# A Nanobody on a Helical Surface: A Study in Substitution

The target was a DUF6221 family protein from Actinomycetes, possibly a single domain of it. The binder was a nanobody, a single antibody domain that makes most of its contacts through three loops, CDR1 to CDR3.

Target sequence: MDELITFLRERLDEDERVASTAGDGGDCGTWTTTGETVDFDQYEISGFHPSTGAHVARHDPARTLREVEAKKRILDELEGFIAEAEDLPQDERNADKAEGFGILRLMALPYSDHPAYQEEWRP

Starting binder sequence: EVQLVESGGGLVQTGDSLRLSCAASGSTSHIAVMAWFRQAPGKQRELVARVGSYGNTRYADFAKVRFTISRDTAKQTVYLQMSSLRPEDTAVYYCAVAKLAKLYWGQGTQVTVSS

The two are predicted to dock like this:
């Protein structure tokens, strides 16, 4: 389970790095779409199917950074929750640990195609 | 292994302030949460405050107004600023950290508040 937490931290750090470098040196890119065109802040590209352009614009670096921050805060809370379970009676201790690790496994699902992902983590 | 050393406890009077410090050493990478707990004689240990790696804080109800937790990530040190101290704040104060979902404890520092 230490490996699962380490894996999640590494994936979130990587997502943050990619998103923060996608724009111009730390300004998070906000992307928009009109028709077949996506505006990537510094340039625009046309020829998208409109549904593809919409998907691309919806998942811009600014959104990724907000998602990563929220997920890192959730991870802090889960690690604290699991760690503090040691002060509980044995029955409650095991149940709270299982719930916490279950949520960590769900958080790892988006990364299940990563080479370091371990199949025993799958919920 | 994480090792924790508390300091700053002592004997003070009602209305005084104290600042507790706790430095983490050893394997200190990826400490998710740093926290303060306290245990008064004959009572169960209780959370005072905690702070996550992004500065997100949580306080027990009795601490929300009078106590402030802060964290220096570069020094891996957590602080508890206690103000307007009362005799009921008398307790052993314990530093704790959560790393890889395990809790590590300091030895505790005594805070005694006299009338």
């Amino acid at each position: 389970m230490d490996e699962l937490i380490t894996f999640l931290r590494e994936r979130l750090d990587e997502d943050e790095r990619v998103a923060s470098t996608a724009g111009d040196g730390g300004d998070c890119g906000t992307w928009t779409t009109t028709g077949e065109t996506v505006d990537f802040d510094q340039y625009e590209i046309s020829g998208f199917h409109p549904s593809t352009g919409a998907h691309v614009a919806r998942h811009d670096p600014a959104r990724t950074l907000r998602e990563v921050e929220a997920k890192k805060r959730i991870l802090d809370e889960l690690e604290g929750f699991i760690a503090e379970a040691e002060d509980l009676p044995q029955d409650e201790r095991n149940a709270d640990k299982a719930e916490g690790f279950g949520i960590l496994r769900l958080m790892a699902l988006p990364y299940s195609d990563h080479p370091a992902y371990q199949e025993e983590w799958r919920p | 292994e994480v090792q924790l050393v508390e300091s700053g406890g002592g004997l003070v009077q009602t209305g005084d302030s104290l600042r507790l410090s706790c430095a983490a050493s050893g394997s200190t990478s990826h400490i998710a949460v740093m926290a303060w707990f306290r245990q008064a004689p004959g009572k169960q240990r209780e959370l005072v405050a905690r702070v996550g790696s992004y500065g997100n804080t949580r306080y027990a109800d009795f601490a929300k107004v009078r106590f402030t937790i802060s964290r220096d990530t570069a020094k891996q040190t957590v602080y508890l600023q206690m103000s307007s101290l009362r005799p009921e704040d008398t307790a052993v104060y314990y530093c704790a950290v959560a790393k890889l979902a395990k809790l590590y404890w300091g030895q505790g520092t005594q805070v005694t508040v006299s009338s």

Residues were numbered sequentially along each chain, not by an antibody scheme. Structures and outcomes alike were computed, not measured: each reported effect rests on how a structure prediction model scored the interface.

The binder sat on a helical surface rich in acidic side chains, with a few basic ones, Arg9, Lys72 and Arg73, among them. In CDR1, binder Ala32 and Val33 lay against target Glu79 and Asp76. In CDR2, binder Arg50 formed salt bridges with target Glu77 and Glu84, Arg58 formed another with Glu77, Ser53 hydrogen-bonded to Asp76, and Tyr54 rested on Glu69 and Lys72. In CDR3, binder Leu100 reached target Asp2 and Ile5, while Ala101 and Leu103 covered Ile82, Ala83 and Glu84. The framework residue Arg45 paired with target Asp87. This design was the first current lead.

## 1. Ala101→Asn

Binder Ala101, in CDR3, made a backbone hydrogen bond to target Glu79 and set its small side chain against target Ile82. The binder was altered by Ala101→Asn. Its predicted grip on the target was thereby greatly loosened, and the lead was unchanged. The model could not place Asn101 with any certainty. A likely reason is that a larger, polar side chain suits the space beside greasy Ile82 poorly.

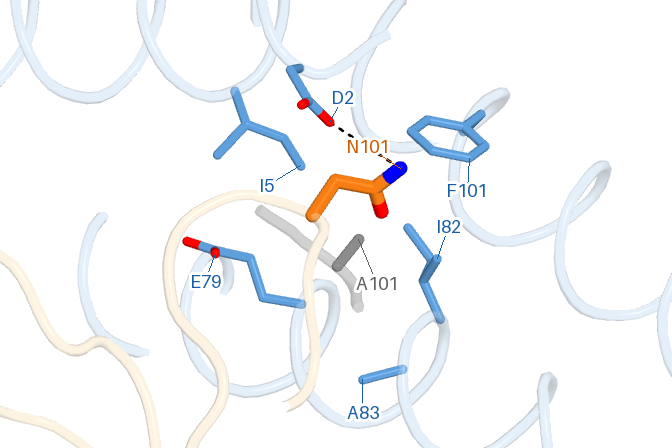
Ala101→Asn, with the old side chain in gray, the new one in orange and target residues, including Glu79 and Ile82, in blue. These views use one predicted model apiece and draw its polar contacts as dashes; a bond that most other predictions lack is treated as absent in the text.

## 2. Ala98→Val

Binder Ala98, at the start of CDR3, only grazed target Glu79, Gly80 and Ala83. Variant Ala98→Val behaved, by prediction, as a far better binder and became the current lead. Val98 rested firmly on Glu79 and Gly80, and binder His30 and Ala101 gained contacts with target Arg9 and Glu79. The salt bridge from binder Arg50 to target Glu84 was lost. The gain probably reflects the larger nonpolar surface of valine, which fills space that alanine left open.

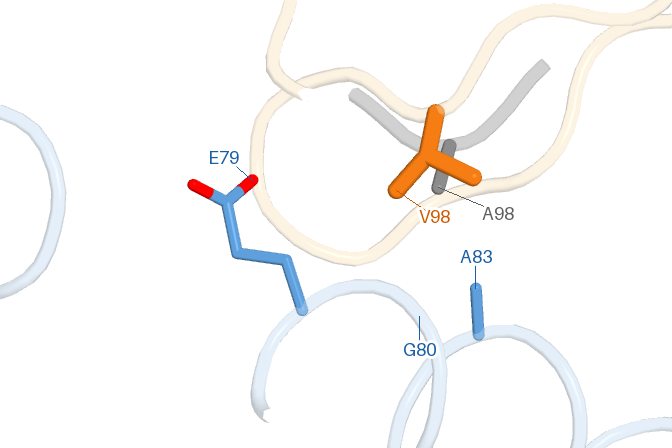
Ala98→Val beside target Glu79, Gly80 and Ala83.

## 3. Ala32→Asp/Ser53→Lys

In the lead, binder Ala32 touched target Asp76 and Glu79. Binder Ser53, in CDR2, hydrogen-bonded to target Arg9 and Asp76, and its backbone bonded to Asp76 as well. Benchmarked against the current lead, the Ala32→Asp/Ser53→Lys variant was predicted to rank about equally for binding, and it was not carried forward. Asp32 formed a salt bridge with target Arg9 but lay close to the like-charged Asp76 and Glu79. Lys53 kept the backbone bond but brought a positive charge near Arg9. Attraction and repulsion may roughly have cancelled.

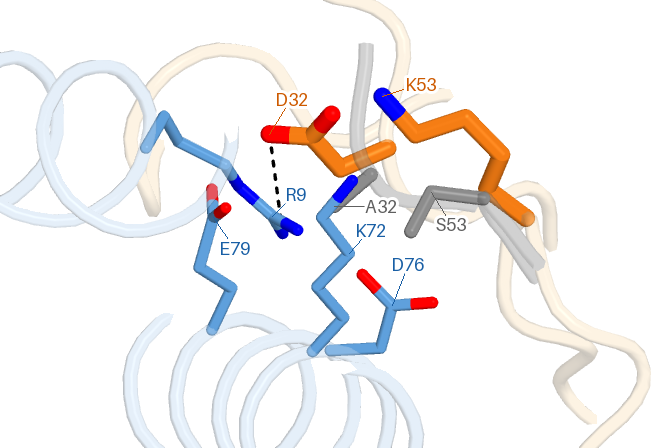
Ala32→Asp/Ser53→Lys near target Arg9, Lys72, Asp76 and Glu79.

## 4. Asn56→Trp/Leu103→Tyr

Binder Asn56, in CDR2, lay against target Arg73, and binder Leu103, in CDR3, only brushed target Ala83. The model gave reason to expect that Asn56→Trp/Leu103→Tyr made binding to the target neither stronger nor weaker, so the lead stood. Trp56 still lay on Arg73, while Tyr103 made fuller contact with Ala83 and Glu84. The added aromatic surface brought no predicted benefit, and the contacts do not show why.

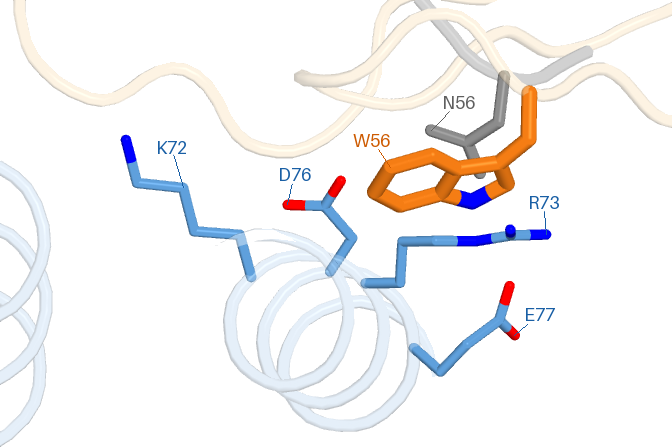
Asn56→Trp near target Lys72, Arg73, Asp76 and Glu77.

## 5. Arg58→Lys/Val98→Ala

Binder Arg58, in CDR2, stood at the edge of target Glu77, and binder Val98 covered target Glu79 and Gly80. Arg58→Lys/Val98→Ala was predicted to be highly unfavorable for binding, and the lead was retained. Lys58 held no lasting contact, and Ala98 again only grazed its neighbors. Salt bridges from binder Arg45 to target Asp87 and from binder Arg50 to target Glu84 appeared but did not offset the loss. The valine had been tested alone in the second variant, so its removal probably accounts for much of the drop; the share due to Lys58 is unknown.

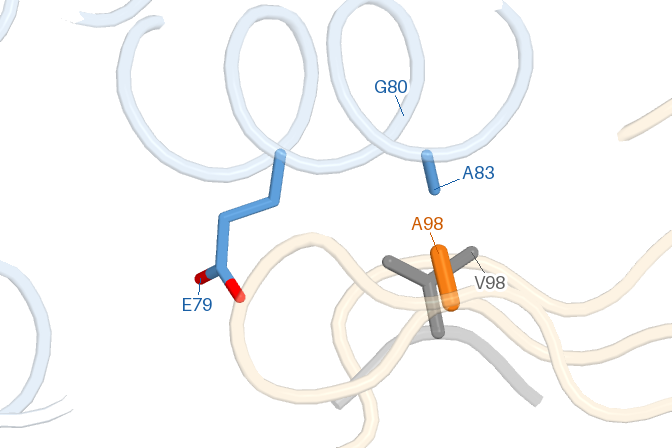
Val98→Ala beside target Glu79, Gly80 and Ala83.

## 6. His30→Tyr/Leu103→Arg

Binder His30, in CDR1, lay against target Arg9, and binder Leu103 still barely reached target Ala83. The affinity of the His30→Tyr/Leu103→Arg variant probably rose above that of the current lead, by the model's estimate, and both substitutions were carried forward. Tyr30 touched target Arg9 and Glu10 and hydrogen-bonded to Asp13. Arg103 formed a salt bridge with target Asp87. Both changes suit an acidic surface, one by hydrogen bonding and one by charge, but the pair does not reveal how much each contributed.

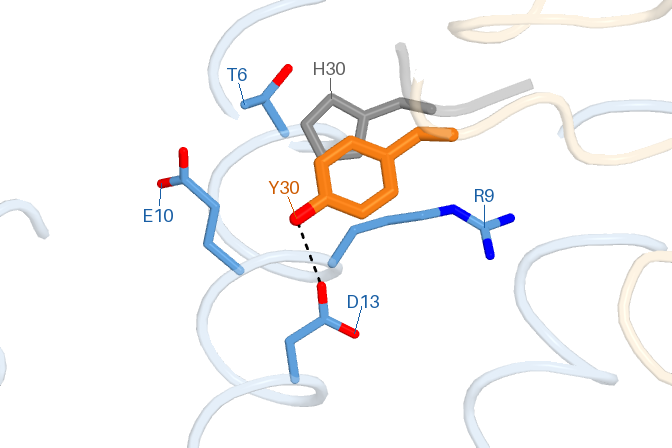
His30→Tyr near target Thr6, Arg9, Glu10 and Asp13.

## 7. Tyr54→Asn

Binder Tyr54, in CDR2, rested on target Glu69, Lys72 and Arg73. The binder was altered by Tyr54→Asn. Its predicted grip on the target was thereby kept about as it was, and the lead did not change. Asn54 made only fleeting contact with Glu69, Arg73 and Asp76. The tyrosine's broader contact therefore seems to have been worth little, perhaps because its ring faced mostly charged side chains.

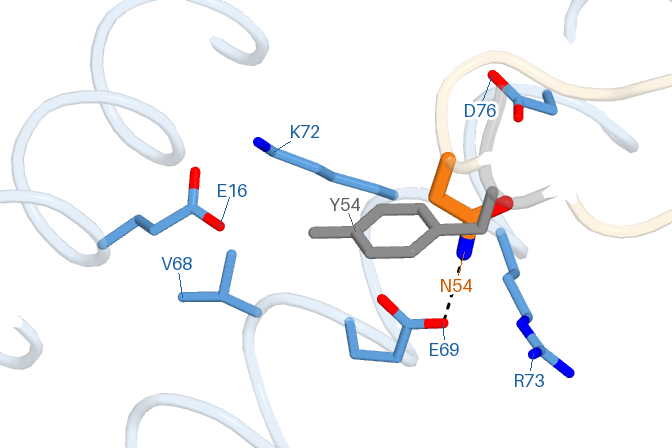
Tyr54→Asn near target Glu69, Lys72, Arg73 and Asp76.

## 8. Arg58→His/Ala101→Val

In this lead, binder Arg58 formed a salt bridge with target Glu77. Binder Ala101 kept its backbone hydrogen bond to target Glu79 and touched Glu79 and Ile82. Variant Arg58→His/Ala101→Val behaved, by prediction, as a compromised binder and was set aside. His58 held no steady contact. Val101 kept the backbone bond and added contact with target Ile5. The pair leaves the cause open: either the lost charge pairing or the bulkier side chain at 101 could be responsible.

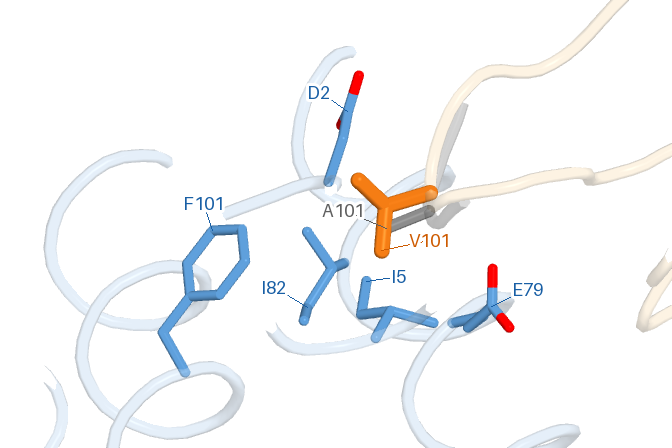
Ala101→Val near target Ile5, Glu79, Ile82 and Phe101.

## 9. Tyr54→Arg

Binder Tyr54 again lay over target Glu69, Lys72 and Arg73. Benchmarked against the current lead, the Tyr54→Arg variant was predicted to rank higher for binding, and it became the new lead. Arg54 kept all three contacts and formed salt bridges with target Glu16 and Glu69, although it also sat near the like-charged Lys72. The likely reason is that pairing with two acids outweighed the repulsion from one lysine.

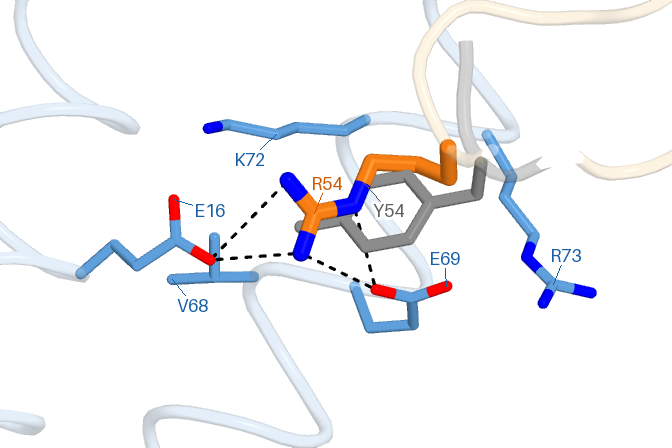
Tyr54→Arg near target Glu16, Glu69, Lys72 and Arg73.

## 10. Ala32→Val

Binder Ala32 touched target Asp76 and Glu79. The model gave reason to expect that Ala32→Val made binding to the target much weaker, and the lead held. Val32 met the same two residues, but nearby binder Tyr30 lost its contacts with target Glu10 and Asp13, including the hydrogen bond. The added bulk may have disturbed the way CDR1 settled on the target.

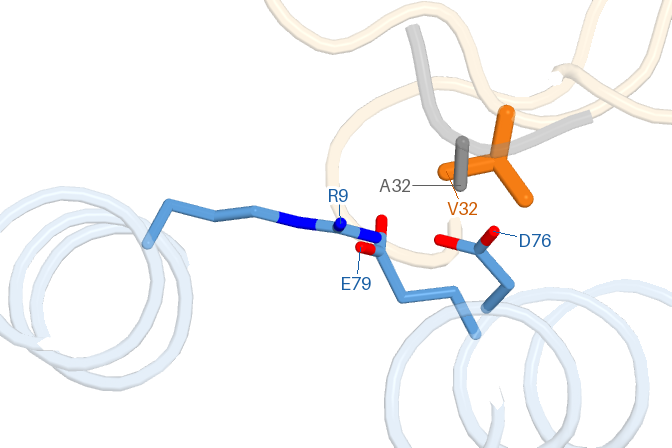
Ala32→Val near target Arg9, Asp76 and Glu79.

## 11. Arg103→Glu

Binder Arg103, in CDR3, formed a salt bridge with target Asp87. Arg103→Glu was predicted to be highly unfavorable for binding, and the arginine was kept. No reliable placement emerged for Glu103. Reversing the charge probably replaced attraction with repulsion, since target Asp87 and nearby Glu84 are both acidic.

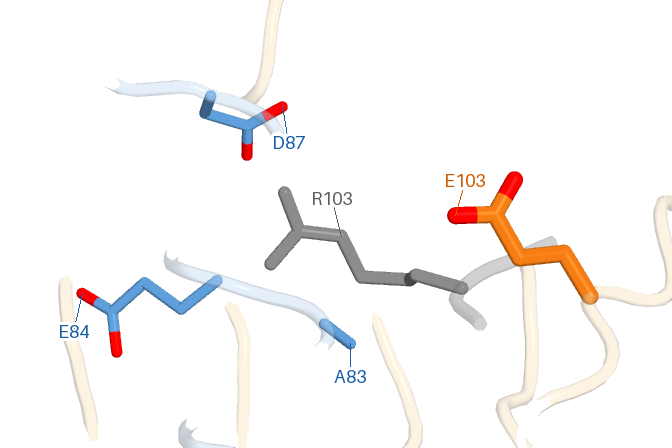
Arg103→Glu near target Ala83, Glu84 and Asp87.

## 12. Ala101→Ile

Binder Ala101 made its backbone hydrogen bond to target Glu79 and touched Glu79 and Ile82. The affinity of the Ala101→Ile variant probably sank below that of the current lead, according to the model, and the alanine stayed. Ile101 preserved the backbone bond and added contacts with target Ile5 and Phe101. Elsewhere, binder Tyr30 lost target Glu10 and binder Val33 lost Asp76. More nonpolar contact did not help here; perhaps the larger side chain fitted only at the expense of other contacts.

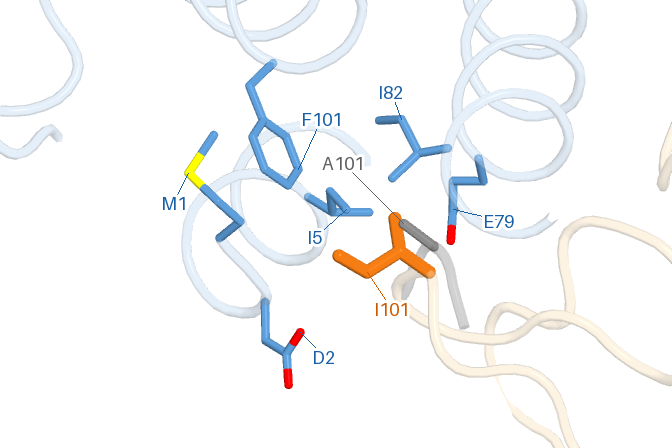
Ala101→Ile near target Ile5, Glu79, Ile82 and Phe101.

## 13. Ala32→Asn

Binder Ala32 was still in contact with target Asp76 and Glu79. The binder was altered by Ala32→Asn. Its predicted grip on the target was thereby greatly loosened, and the lead was unchanged. Asn32 turned up against target Arg9 instead. Binder Tyr30 gave up its hydrogen bond to target Asp13 for one to Glu10. As with valine, a side chain larger than alanine coincided with a rearranged Tyr30, which may explain the loss.

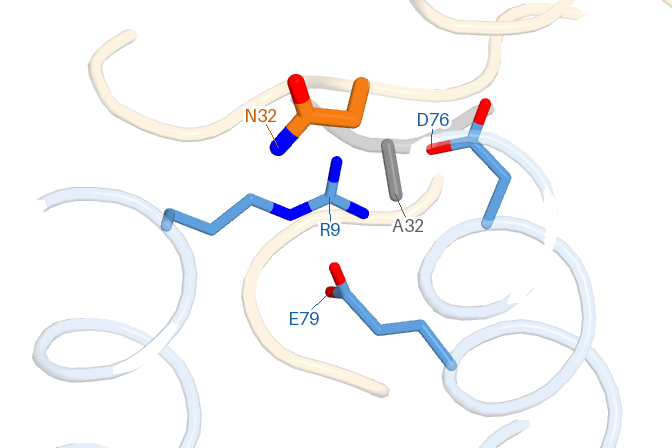
Ala32→Asn near target Arg9, Asp76 and Glu79.

## 14. Tyr30→Gly/Arg54→Tyr

Binder Tyr30 touched target Arg9, Glu10 and Asp13, with a hydrogen bond to Asp13. Binder Arg54 held salt bridges to target Glu16 and Glu69. Variant Tyr30→Gly/Arg54→Tyr behaved, by prediction, as a compromised binder and was not adopted. Gly30 had no side chain with which to keep its contacts. Tyr54 hydrogen-bonded to Glu16 and still covered Glu69, Lys72 and Arg73, but it carried no charge to pair with the acids. Losing that charge probably cost something, given the ninth variant; the glycine's share cannot be separated.

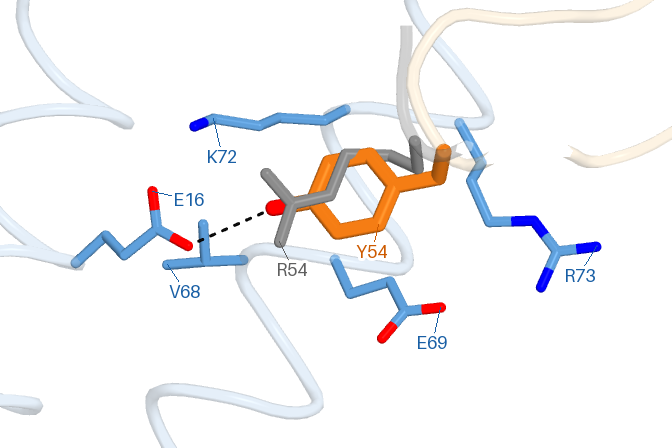
Arg54→Tyr near target Glu16, Glu69, Lys72 and Arg73.

## 15. Gly52→Glu/Asn56→Ser

Binder Gly52, in CDR2, skimmed target Asp76, and binder Asn56 lay against target Arg73. Benchmarked against the current lead, the Gly52→Glu/Asn56→Ser variant was predicted to rank lower for binding, and the lead was kept. Glu52 pressed against target Asp76 and Glu77, both of its own charge, and Ser56 lost its hold on the target. Repulsion at position 52 is a plausible cause, though the serine may have contributed.

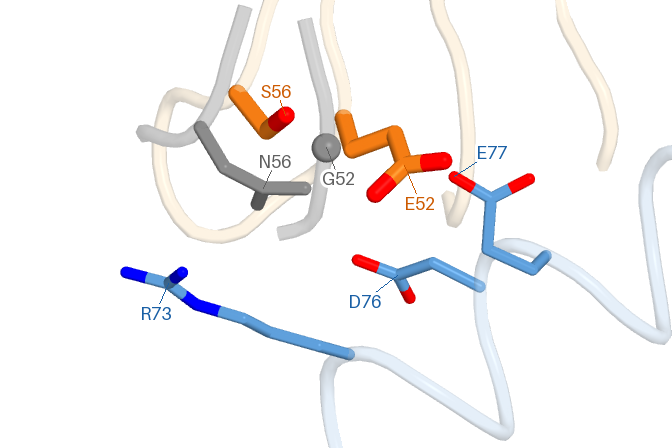
Gly52→Glu/Asn56→Ser near target Arg73, Asp76 and Glu77.

## 16. Arg58→Tyr

Binder Arg58 formed a salt bridge with target Glu77. The model gave reason to expect that Arg58→Tyr made binding to the target neither stronger nor weaker, and the lead remained in place. Tyr58 held no steady contact, and the salt bridge from binder Arg50 to target Glu84 also disappeared. The contacts alone would have suggested a loss; perhaps these pairings, near the edge of the interface, add little.

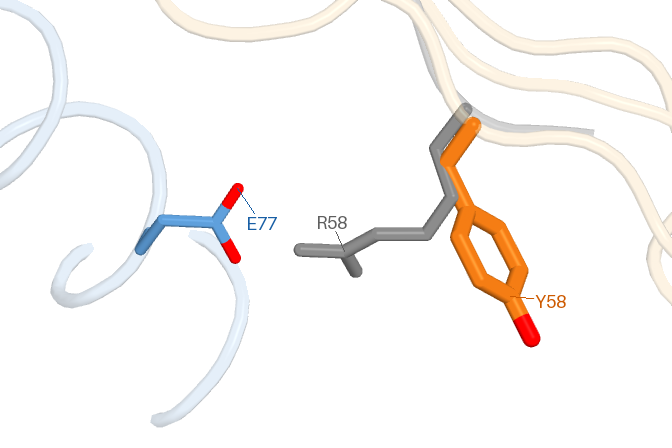
Arg58→Tyr beside target Glu77.

## 17. Ala32→Tyr

Binder Ala32 occupied its usual place against target Asp76 and Glu79. Ala32→Tyr was predicted to be highly unfavorable for binding, and the alanine was retained. Tyr32 lay on target Arg9, a place that binder Tyr30 had held. Tyr30 moved to target Thr6 and Glu10, losing its hydrogen bond to Asp13. The large ring probably competed with Tyr30 for the same space.

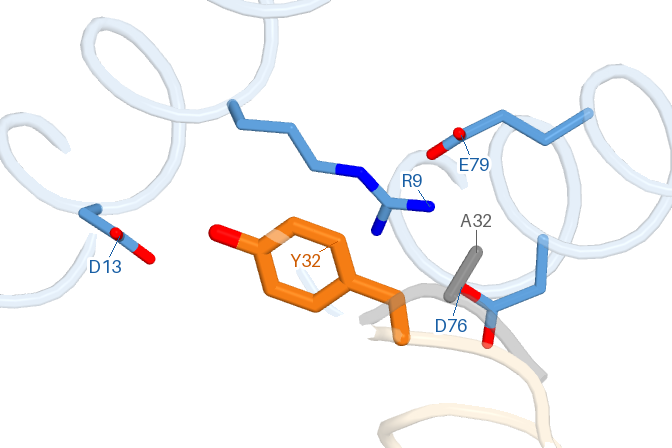
Ala32→Tyr near target Arg9, Asp13, Asp76 and Glu79.

## 18. Tyr30→Asp/Arg54→Tyr

Binder Tyr30 contacted target Arg9, Glu10 and Asp13, and binder Arg54 paired with target Glu16 and Glu69. The affinity of the Tyr30→Asp/Arg54→Tyr variant probably sank below that of the current lead, again by prediction, and neither substitution was kept. Asp30 touched only Arg9, and Tyr54 lay on Glu69, Lys72 and Arg73 without a salt bridge. The lost positive charge at position 54 is a likely contributor; the effect of Asp30 remains unresolved.

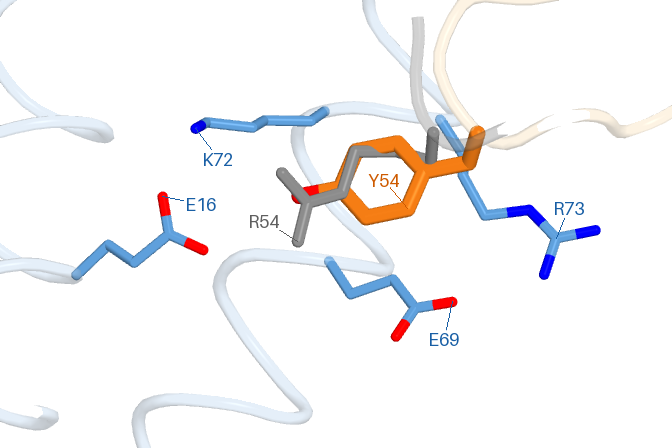
Arg54→Tyr near target Glu16, Glu69, Lys72 and Arg73.

## The final design

The best design overall was the lead established by Tyr54→Arg. It differed from the start by His30→Tyr, Tyr54→Arg, Ala98→Val and Leu103→Arg, and was predicted to bind far better than the starting design.

Final binder sequence: EVQLVESGGGLVQTGDSLRLSCAASGSTSYIAVMAWFRQAPGKQRELVARVGSRGNTRYADFAKVRFTISRDTAKQTVYLQMSSLRPEDTAVYYCAVVKLAKRYWGQGTQVTVSS

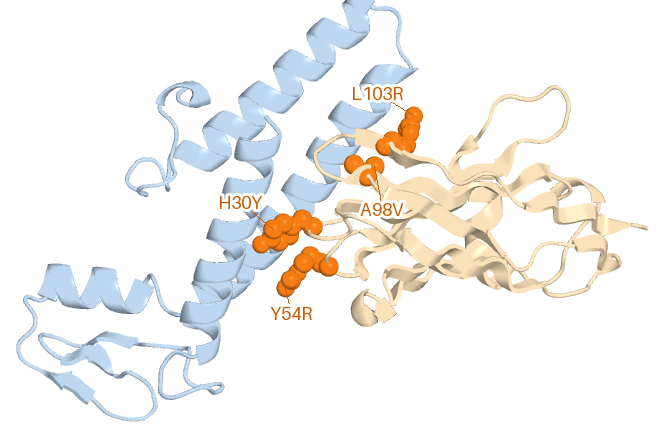
The whole final complex, with the target in pale blue, the binder in pale orange and the side chains that differ from the start as orange spheres.

## What this target wants from a binder

The predictions favor positive charge where the binder faces acids. Arginine at position 54, tested alone, improved on tyrosine by reaching target Glu16 and Glu69. Arginine at 103 pairs with target Asp87; it arrived alongside Tyr30, so its own gain is unknown, but glutamate there was strongly disfavored.

Position 98 favors valine over alanine, a modest nonpolar side chain against target Glu79 and Gly80. Position 101 favors alanine: asparagine and isoleucine each lowered the prediction, as did valine paired with a change at 58. Position 32 also favors alanine in the final setting, where valine, asparagine and tyrosine were all strongly disfavored. Aspartate there was neutral, but only in an earlier lead and together with Lys53.

Tyrosine at position 30 suits the patch formed by target Arg9, Glu10 and Asp13, although every test of it was paired with another change. Position 58 appears tolerant, since tyrosine replaced arginine without a predicted cost. Position 56 accepted tryptophan in a neutral pair. Leu100, which reaches target Asp2 and Ile5, was never varied, so its importance is untested.

What the predictions advise against is added bulk at positions 32 and 101, and negative charge facing the target's acids, clearly at 103 and probably at 52. They also caution that more contact is not always better: several variants gained contacts without gaining predicted affinity.